Designing a helical minibinder against a penicillinase repressor

The site on this Bombilactobacillus penicillinase repressor poses a mixed chemical problem. Its helices present aromatic and aliphatic side chains among polar and charged ones, so a binder must cover greasy surface without stranding the polar groups nearby. The effects on binding described here, like the structures, are computed rather than measured.

Target: MKRLTRRETDIMHVLWNATEALSARDIAQANPEISQNTIQSLIKKLLDENFIKVDGFKSTGTIYTRKFVPNISEQEYFFTTVSKKSFQKYLTAFITDNNNARELQDLKTKVNKRLKELQ

Starting binder: SVVDDNVSIARVLLGVFQPAAKAAGDDEELADEADRIKQWALAVINETLRENPDLTDDQRDRLESYKRQAEAQ

In silico complex, binder last:
Amino acid sequence: MKRLTRRETDIMHVLWNATEALSARDIAQANPEISQNTIQSLIKKLLDENFIKVDGFKSTGTIYTRKFVPNISEQEYFFTTVSKKSFQKYLTAFITDNNNARELQDLKTKVNKRLKELQ
Amino acid sequence: SVVDDNVSIARVLLGVFQPAAKAAGDDEELADEADRIKQWALAVINETLRENPDLTDDQRDRLESYKRQAEAQ
Repeated sequence: MKRLTRRETDIMHVLWNATEALSARDIAQANPEISQNTIQSLIKKLLDENFIKVDGFKSTGTIYTRKFVPNISEQEYFFTTVSKKSFQKYLTAFITDNNNARELQDLKTKVNKRLKELQ
Repeated sequence: SVVDDNVSIARVLLGVFQPAAKAAGDDEELADEADRIKQWALAVINETLRENPDLTDDQRDRLESYKRQAEAQ
């Protein structure tokens, strides 16, 4: 997965936290430090790279304005950016050094549930 | 439940983040990776809080505590 730039991340963060699809104007209002022309360019790039998609239109008379939603969730994005090898190393450390038996039992239960599903 | 699973995932991600951040020291690539694990944890927490208005007080308190712990680093 391509890594987002800072400005692209700022736009995605607005969309990830929104409760509804947002127009380019809505996105620009949430990011007032970014020029309108730059917002349009970044939206086009995020569309081309499939980070966002069109999901509806806003009508103001004879004008229809596209609305956008994320195509990938925030947690899905960050999951793709973390090395599996590094994650497994630190997960092993977390388990090995964990003195909280309740937390360890909760993990064991989830692993056992998944193993049972695979039978 | 889905909410309980996400609370557990957030706890694990914090448990992974903390030693990764300590091990990074001055290594910029390792620090960036630790930060991505932190952001993953925050994404799980914030999406769970946002998408589940029915959280119990215990579930909400645990998620907010995890959020404070992540943000303190």

The 73-residue binder meets the site with its first two helices. Every mutation is in the binder, and each mutant is compared with the template, the best design up to that point.

1. Val12 to Leu alters a helix 1 residue that rests against target Phe94. The mutant scores about level with the template, which stays. Leucine also reaches target Leu91 and Leu107, but the extra hydrophobic contact brings no clear predicted benefit.

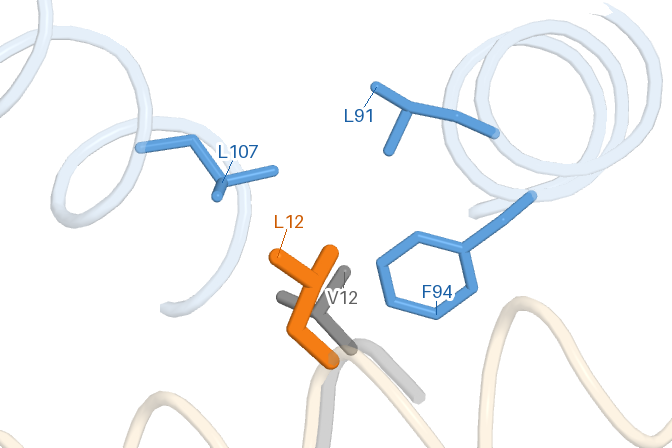
Val12 to Leu beside target Leu91, Phe94 and Leu107, with the old side chain gray, the new one orange and target residues blue. Dashes in these pictures mark polar contacts in a single prediction; the discussion ignores those that don't recur across predictions.

2. Leu13 to Phe is paired with Glu33 to Ser. Leu13 touches target Phe87, while Glu33, in helix 2, hydrogen-bonds to target Ser86 and the Ser83 backbone. The modelled interface deteriorates sharply. Phenylalanine keeps the Phe87 contact, but serine loses both hydrogen bonds, and binder Pro19 and Ala23 leave target Tyr90. The lost bonds are a plausible cause, though the mutations are not separated.

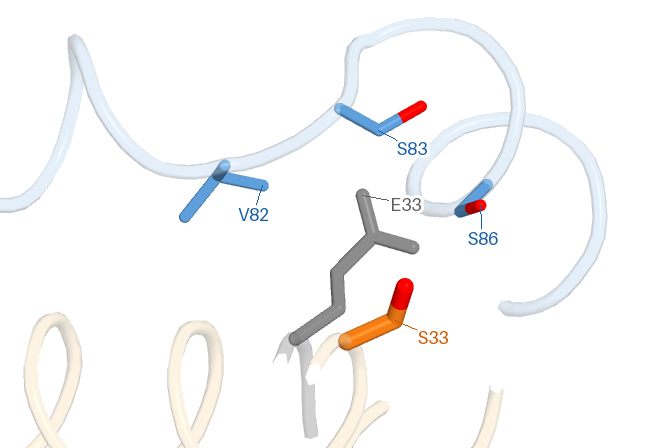
Glu33 to Ser, with target Val82, Ser83 and Ser86.

3. In helix 2, Ile37 to Val shortens the contact with target Val82, and Ala43 to Gln enlarges a residue facing target Glu74 and Gln75. This mutant underperforms badly in silico. It cannot be placed reliably on the target, so there are no contacts to tell us which change matters.

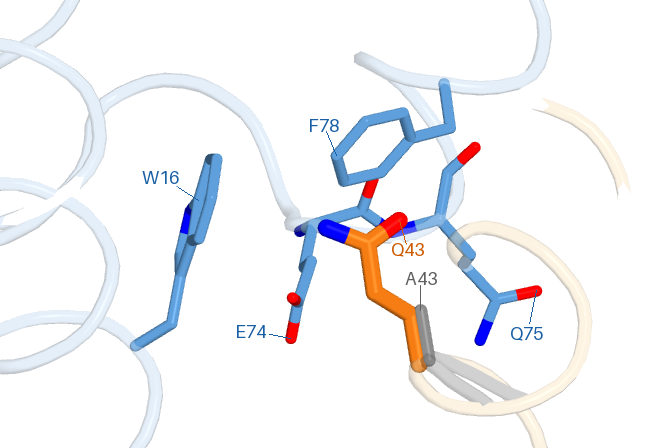
Ala43 to Gln, laid onto the template's pose, with target Trp16, Glu74, Gln75 and Phe78.

4. Ala20 to Glu puts an acid where a helix 1 methyl group meets target Tyr90. The mutant comes out behind in the prediction. Glu20 still touches the ring and hydrogen-bonds to target Ser86, but binder Glu33 loses its own bond to that serine. The two acids may be competing for one partner.

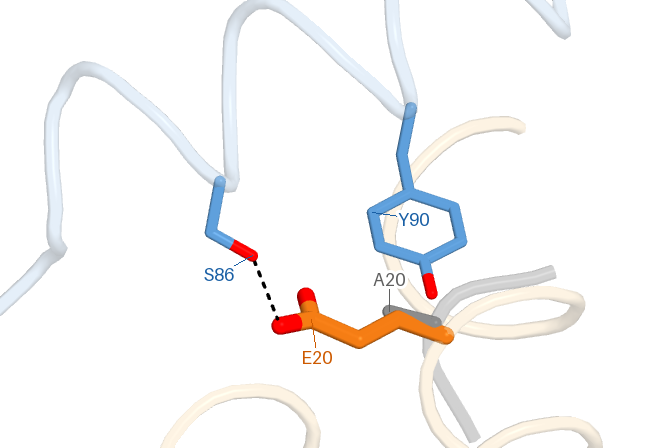
Ala20 to Glu, with target Ser86 and Tyr90.

5. Glu47 to Phe and Arg50 to Gln change the far end of helix 2. Glu47 hydrogen-bonds to target Gln75 and the backbone at Glu74 and Gln75, and Arg50 to target Asn17 and the Trp16 backbone. A weaker binder is expected. The replacements merely graze Gln75 and Asn17, respectively, suggesting that this polar network is useful as a whole.

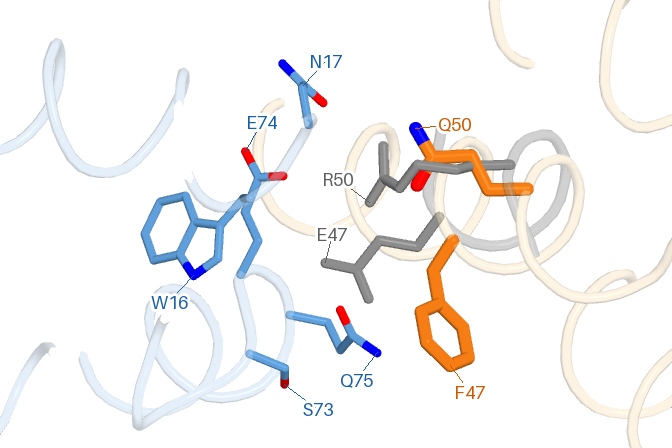
Glu47 to Phe and Arg50 to Gln, with target Trp16, Asn17, Ser73, Glu74 and Gln75.

6. Val12 to Lys brings a positive charge to the contact with target Phe94. It scores below the template. The binder shifts, laying the lysine along target Tyr90, Ala93 and Phe94, and the salt bridge from binder Asp5 to target Lys110 breaks. A charge probably sits poorly in the hydrophobic spot that accepted leucine.

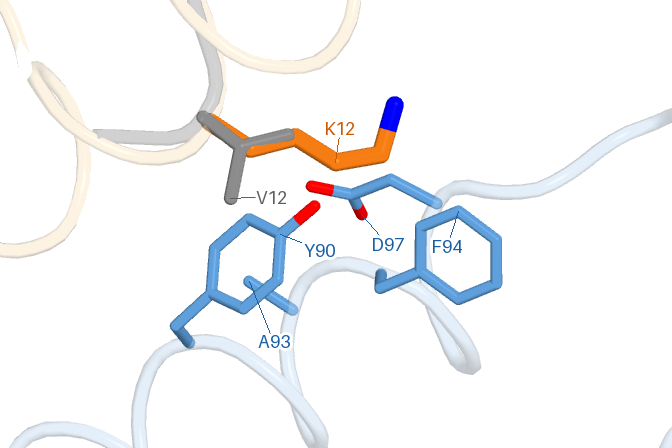
Val12 to Lys, the old binder laid onto the new pose, with target Tyr90, Ala93, Phe94 and Asp97.

7. Val16 to Phe comes with Glu33 to Leu. Val16, in helix 1, nestles among target Phe87, Tyr90 and Leu91, and Glu33 bonds to target Ser83 and Ser86. The mutant falls far behind in the prediction, and its placement is uncertain. The ring could crowd the pocket, and leucine cannot make the acid's hydrogen bonds; either might be responsible.

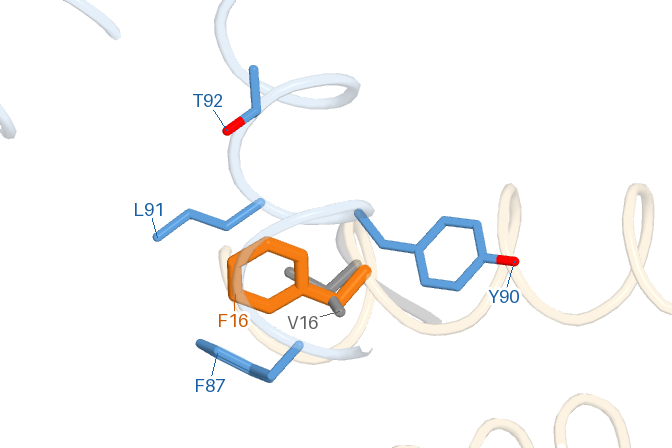
Val16 to Phe, laid onto the template's pose, with target Phe87, Tyr90, Leu91 and Thr92.

8. Arg36 to Gly removes a helix 2 side chain that leans on target Thr81 and bonds to its backbone, close to the like charge of target Arg3. The modelled interface is about as good as before, and the template stays. Glycine makes only glancing contacts, so relief from repulsion may offset what is lost.

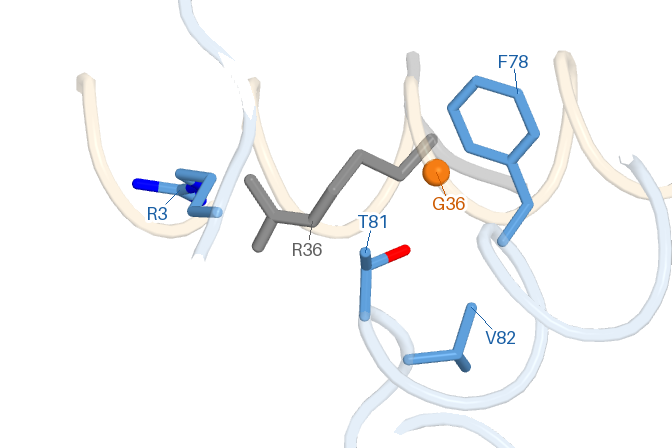
Arg36 to Gly, with target Arg3, Phe78, Thr81 and Val82.

9. Glu33 to Ala, on its own, trims the acid that bonds to target Ser83 and Ser86. The mutant scores far below the template. Both bonds vanish, and binder Pro19 and Ala23 again part from target Tyr90. This isolates Glu33, whose carboxylate seems to help seat both helices.

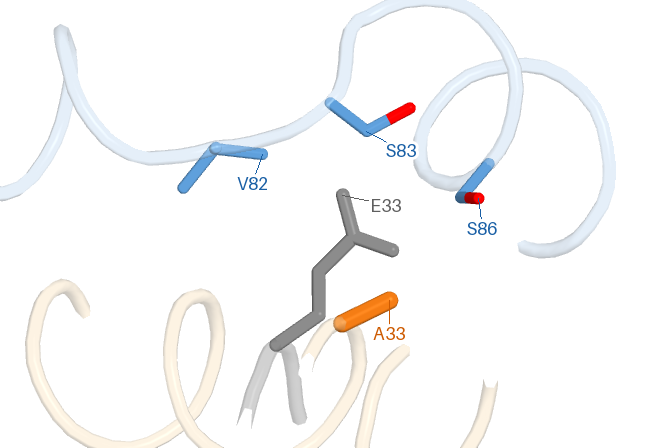
Glu33 to Ala, with target Val82, Ser83 and Ser86.

10. Ala23 to Lys and Ala43 to Ile enlarge a helix 1 contact with target Tyr90 and a helix 2 contact with target Glu74 and Gln75. The result is expected to be a much weaker binder. No dependable binding mode emerges. As in mutant 3, bulk at position 43 is a suspect, but it never comes alone.

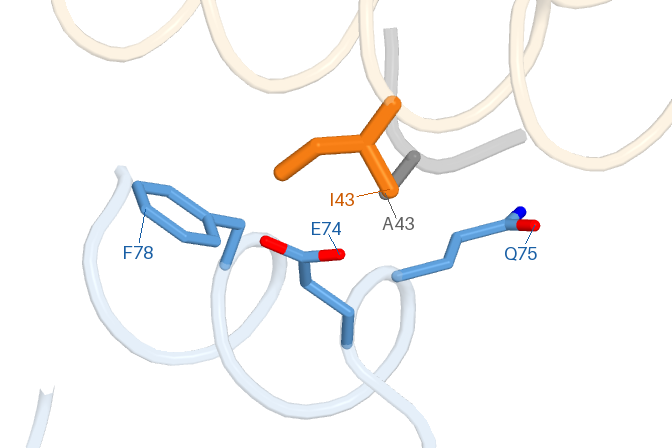
Ala43 to Ile, with target Glu74, Gln75 and Phe78.

11. Val16 to Ile adds a carbon amid target Phe87, Tyr90 and Leu91. The mutant underperforms in silico. Isoleucine keeps those neighbors, but binder Pro19 and Ala23 lose Tyr90, and binder Glu33 trades the target's Ser83 backbone for Tyr90. A larger side chain still branched near the backbone may fit awkwardly.

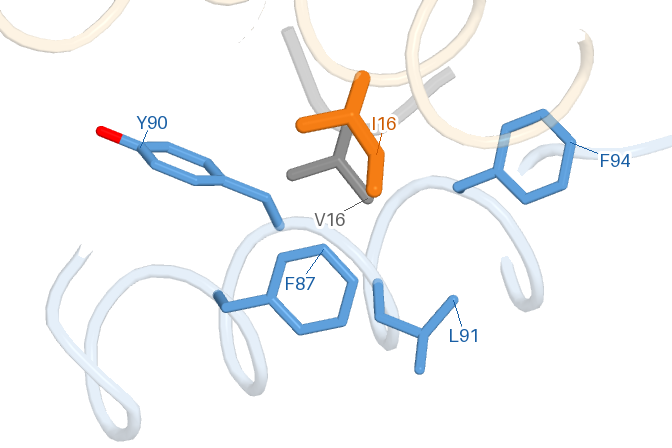
Val16 to Ile, with target Phe87, Tyr90, Leu91 and Phe94.

12. Ala20 to Asp acidifies the contact with target Tyr90, while Glu33 to Asp shortens the partner of target Ser83 and Ser86. The modelled interface deteriorates severely. Without a trustworthy placement we cannot read the contacts, although neighboring acids could repel, as is also possible in mutant 4.

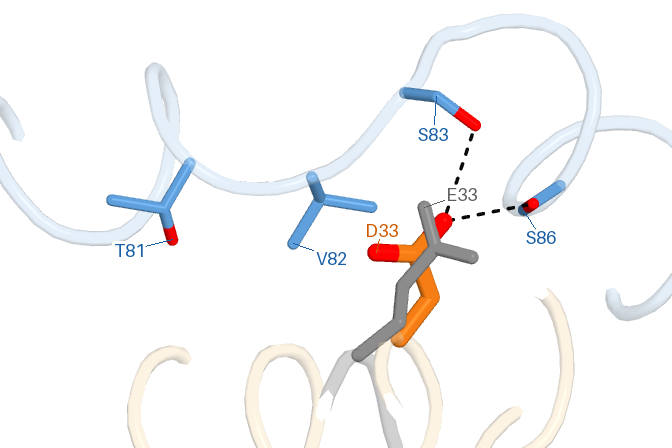
Glu33 to Asp, with target Thr81, Val82, Ser83 and Ser86.

13. Ala31 to Lys and Trp40 to Leu both lie in helix 2. Ala31 has no consistent target contact, whereas Trp40 lies against target Gln75, Phe78, Phe79 and Phe87. The mutant outperforms the template in silico and replaces it, carrying both mutations forward. Lys31 stays clear of the target, and Leu40 exchanges Phe87 for Val82. A smaller hydrophobe may settle more easily here, though the lysine could also contribute.

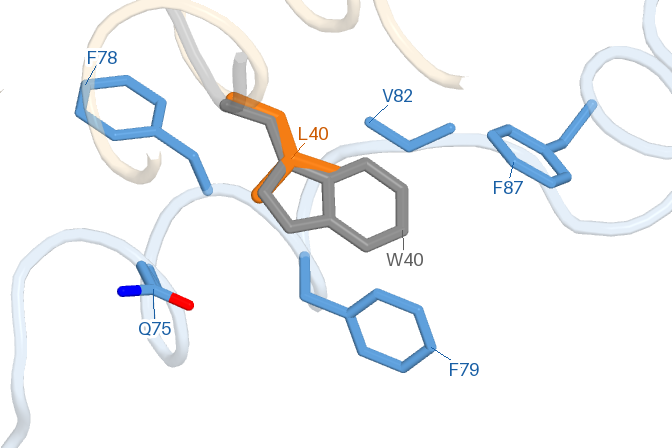
Trp40 to Leu, with target Gln75, Phe78, Phe79, Val82 and Phe87.

14. Ala20 to Leu, facing target Tyr90, accompanies Glu33 to Asp, where the glutamate now bonds only to target Ser86. The prediction is essentially unchanged, so neither is kept. Leucine lies against Tyr90 and aspartate preserves the Ser86 bond. The shorter acid can therefore serve, which casts suspicion on Asp20 in mutant 12, although the templates differ.

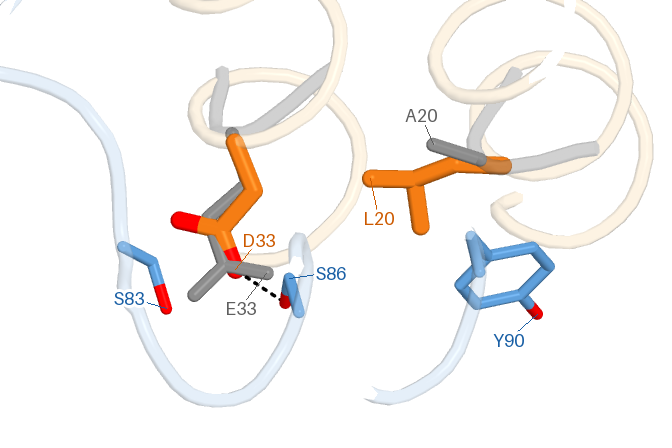
Glu33 to Asp and Ala20 to Leu, with target Ser83, Ser86 and Tyr90.

15. Arg50 to Trp replaces the hydrogen-bond donor to target Asn17 and the Trp16 backbone. This one scores below the template. The indole rests on target Thr19 instead, and binder Glu47 loses its bond to the target's Glu74 backbone. Arginine's reach and polar tip appear to suit this edge, consistent with mutant 5.

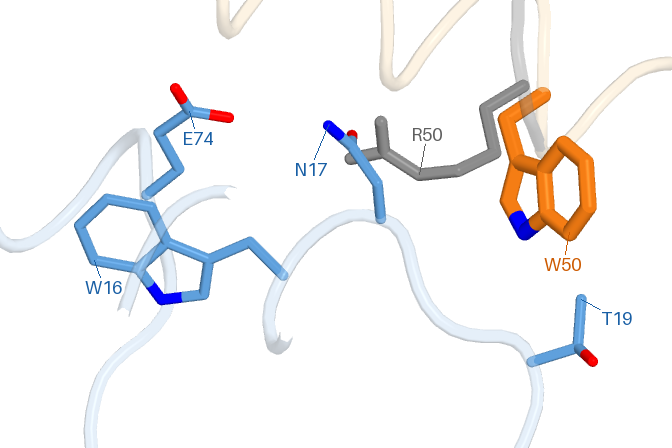
Arg50 to Trp, with target Trp16, Asn17, Thr19 and Glu74.

16. Val16 to Met puts an unbranched chain among target Phe87, Tyr90 and Leu91. The modelled interface improves, and this becomes the template. Methionine keeps the same neighbors, while binder Glu33 and Ile37 close onto Tyr90. Similar contacts appeared with isoleucine, so they do not explain the gain; methionine may simply adapt better than a branched chain or rigid ring.

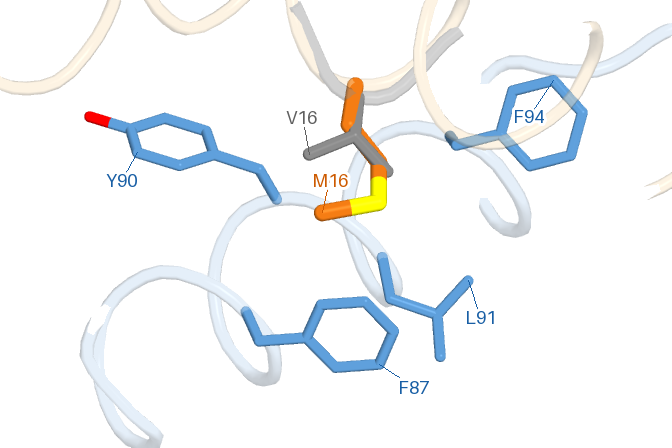
Val16 to Met, with target Phe87, Tyr90, Leu91 and Phe94.

17. Pro19 to Val changes a helix 1 contact with target Tyr90 and Ala93, and Val44 to Ala trims a helix 2 contact with target Gln75. The pair comes out ahead in the prediction and joins the template. Val19 keeps only Ala93, Ala44 still meets Gln75, and binder Glu33 gains a salt bridge to target Lys89. Removing proline may regularize the helix, or alanine may allow a closer approach; we cannot divide the credit.

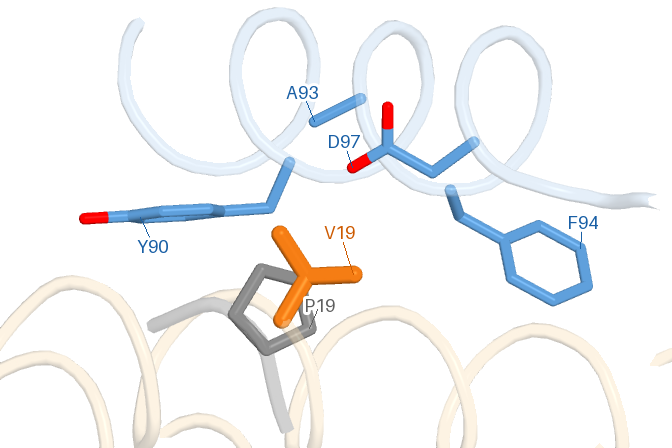
Pro19 to Val, with target Tyr90, Ala93, Phe94 and Asp97.

18. Gly15 to Leu and Ala44 to Gln add bulk where helix 1 just brushes target Phe94 and helix 2 meets target Gln75. The mutant underperforms by a wide margin in silico. Both new side chains touch those partners, but binder Arg11 loses its packing against target Phe94 and Glu103, and binder Ser8 its bond to target Asp106. Leucine may displace Arg11, though glutamine could share the blame.

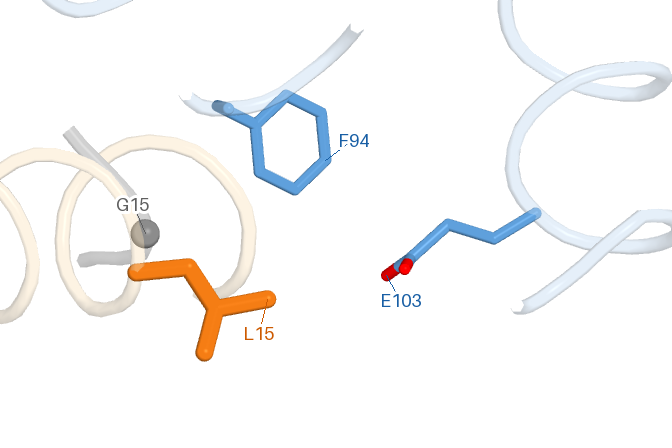
Gly15 to Leu, with target Phe94 and Glu103.

19. Val12 to Tyr sets an aromatic ring at the contact with target Phe94. It scores much the same as the template, which is retained. Tyrosine also reaches target Leu107 and hydrogen-bonds to Asp106, but binder Leu13 loses target Phe87, so gains and losses may cancel.

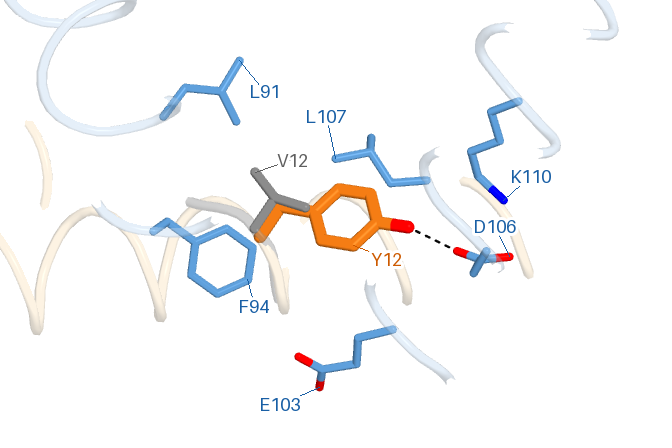
Val12 to Tyr, with target Leu91, Phe94, Glu103, Asp106, Leu107 and Lys110.

The best design is mutant 17, carrying Val16 to Met, Pro19 to Val, Ala31 to Lys, Trp40 to Leu and Val44 to Ala. It scores far above the starting binder, and its interface is predicted with confidence.

Final binder: SVVDDNVSIARVLLGMFQVAAKAAGDDEELKDEADRIKQLALAAINETLRENPDLTDDQRDRLESYKRQAEAQ

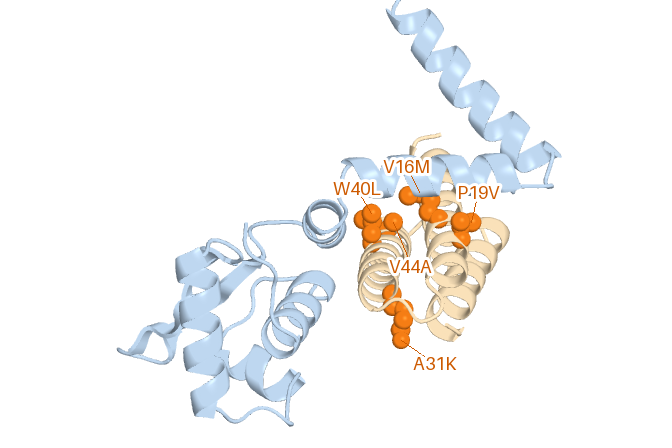
The whole final complex, target pale blue and binder pale orange, with side chains that differ from the start as orange spheres.

For this target, the predictions favor well-fitted hydrophobes held in place by polar contacts. Binder position 16 does best with flexible methionine among target Phe87, Tyr90 and Leu91. Position 12 accepts valine, leucine or tyrosine against target Phe94. Leucine at 40, beside target Phe78 and Phe79, valine at 19 and alanine at 44 are favored, though each arrived with another mutation.

Among the binder's polar residues, the clearest preference is an acid at 33, able to bond to target Ser86, followed by arginine at 50 for target Trp16 and Asn17. Glu47 also bonds to target Gln75, and Asp5 and Arg11 pair with target Lys110 and Glu103, but none is tested alone. The predictions argue against lysine at binder position 12, isoleucine at 16, an acid at 20 and tryptophan at 50. On the less certain evidence of paired mutations, they also favor keeping positions 15, 23, 43 and 44 small.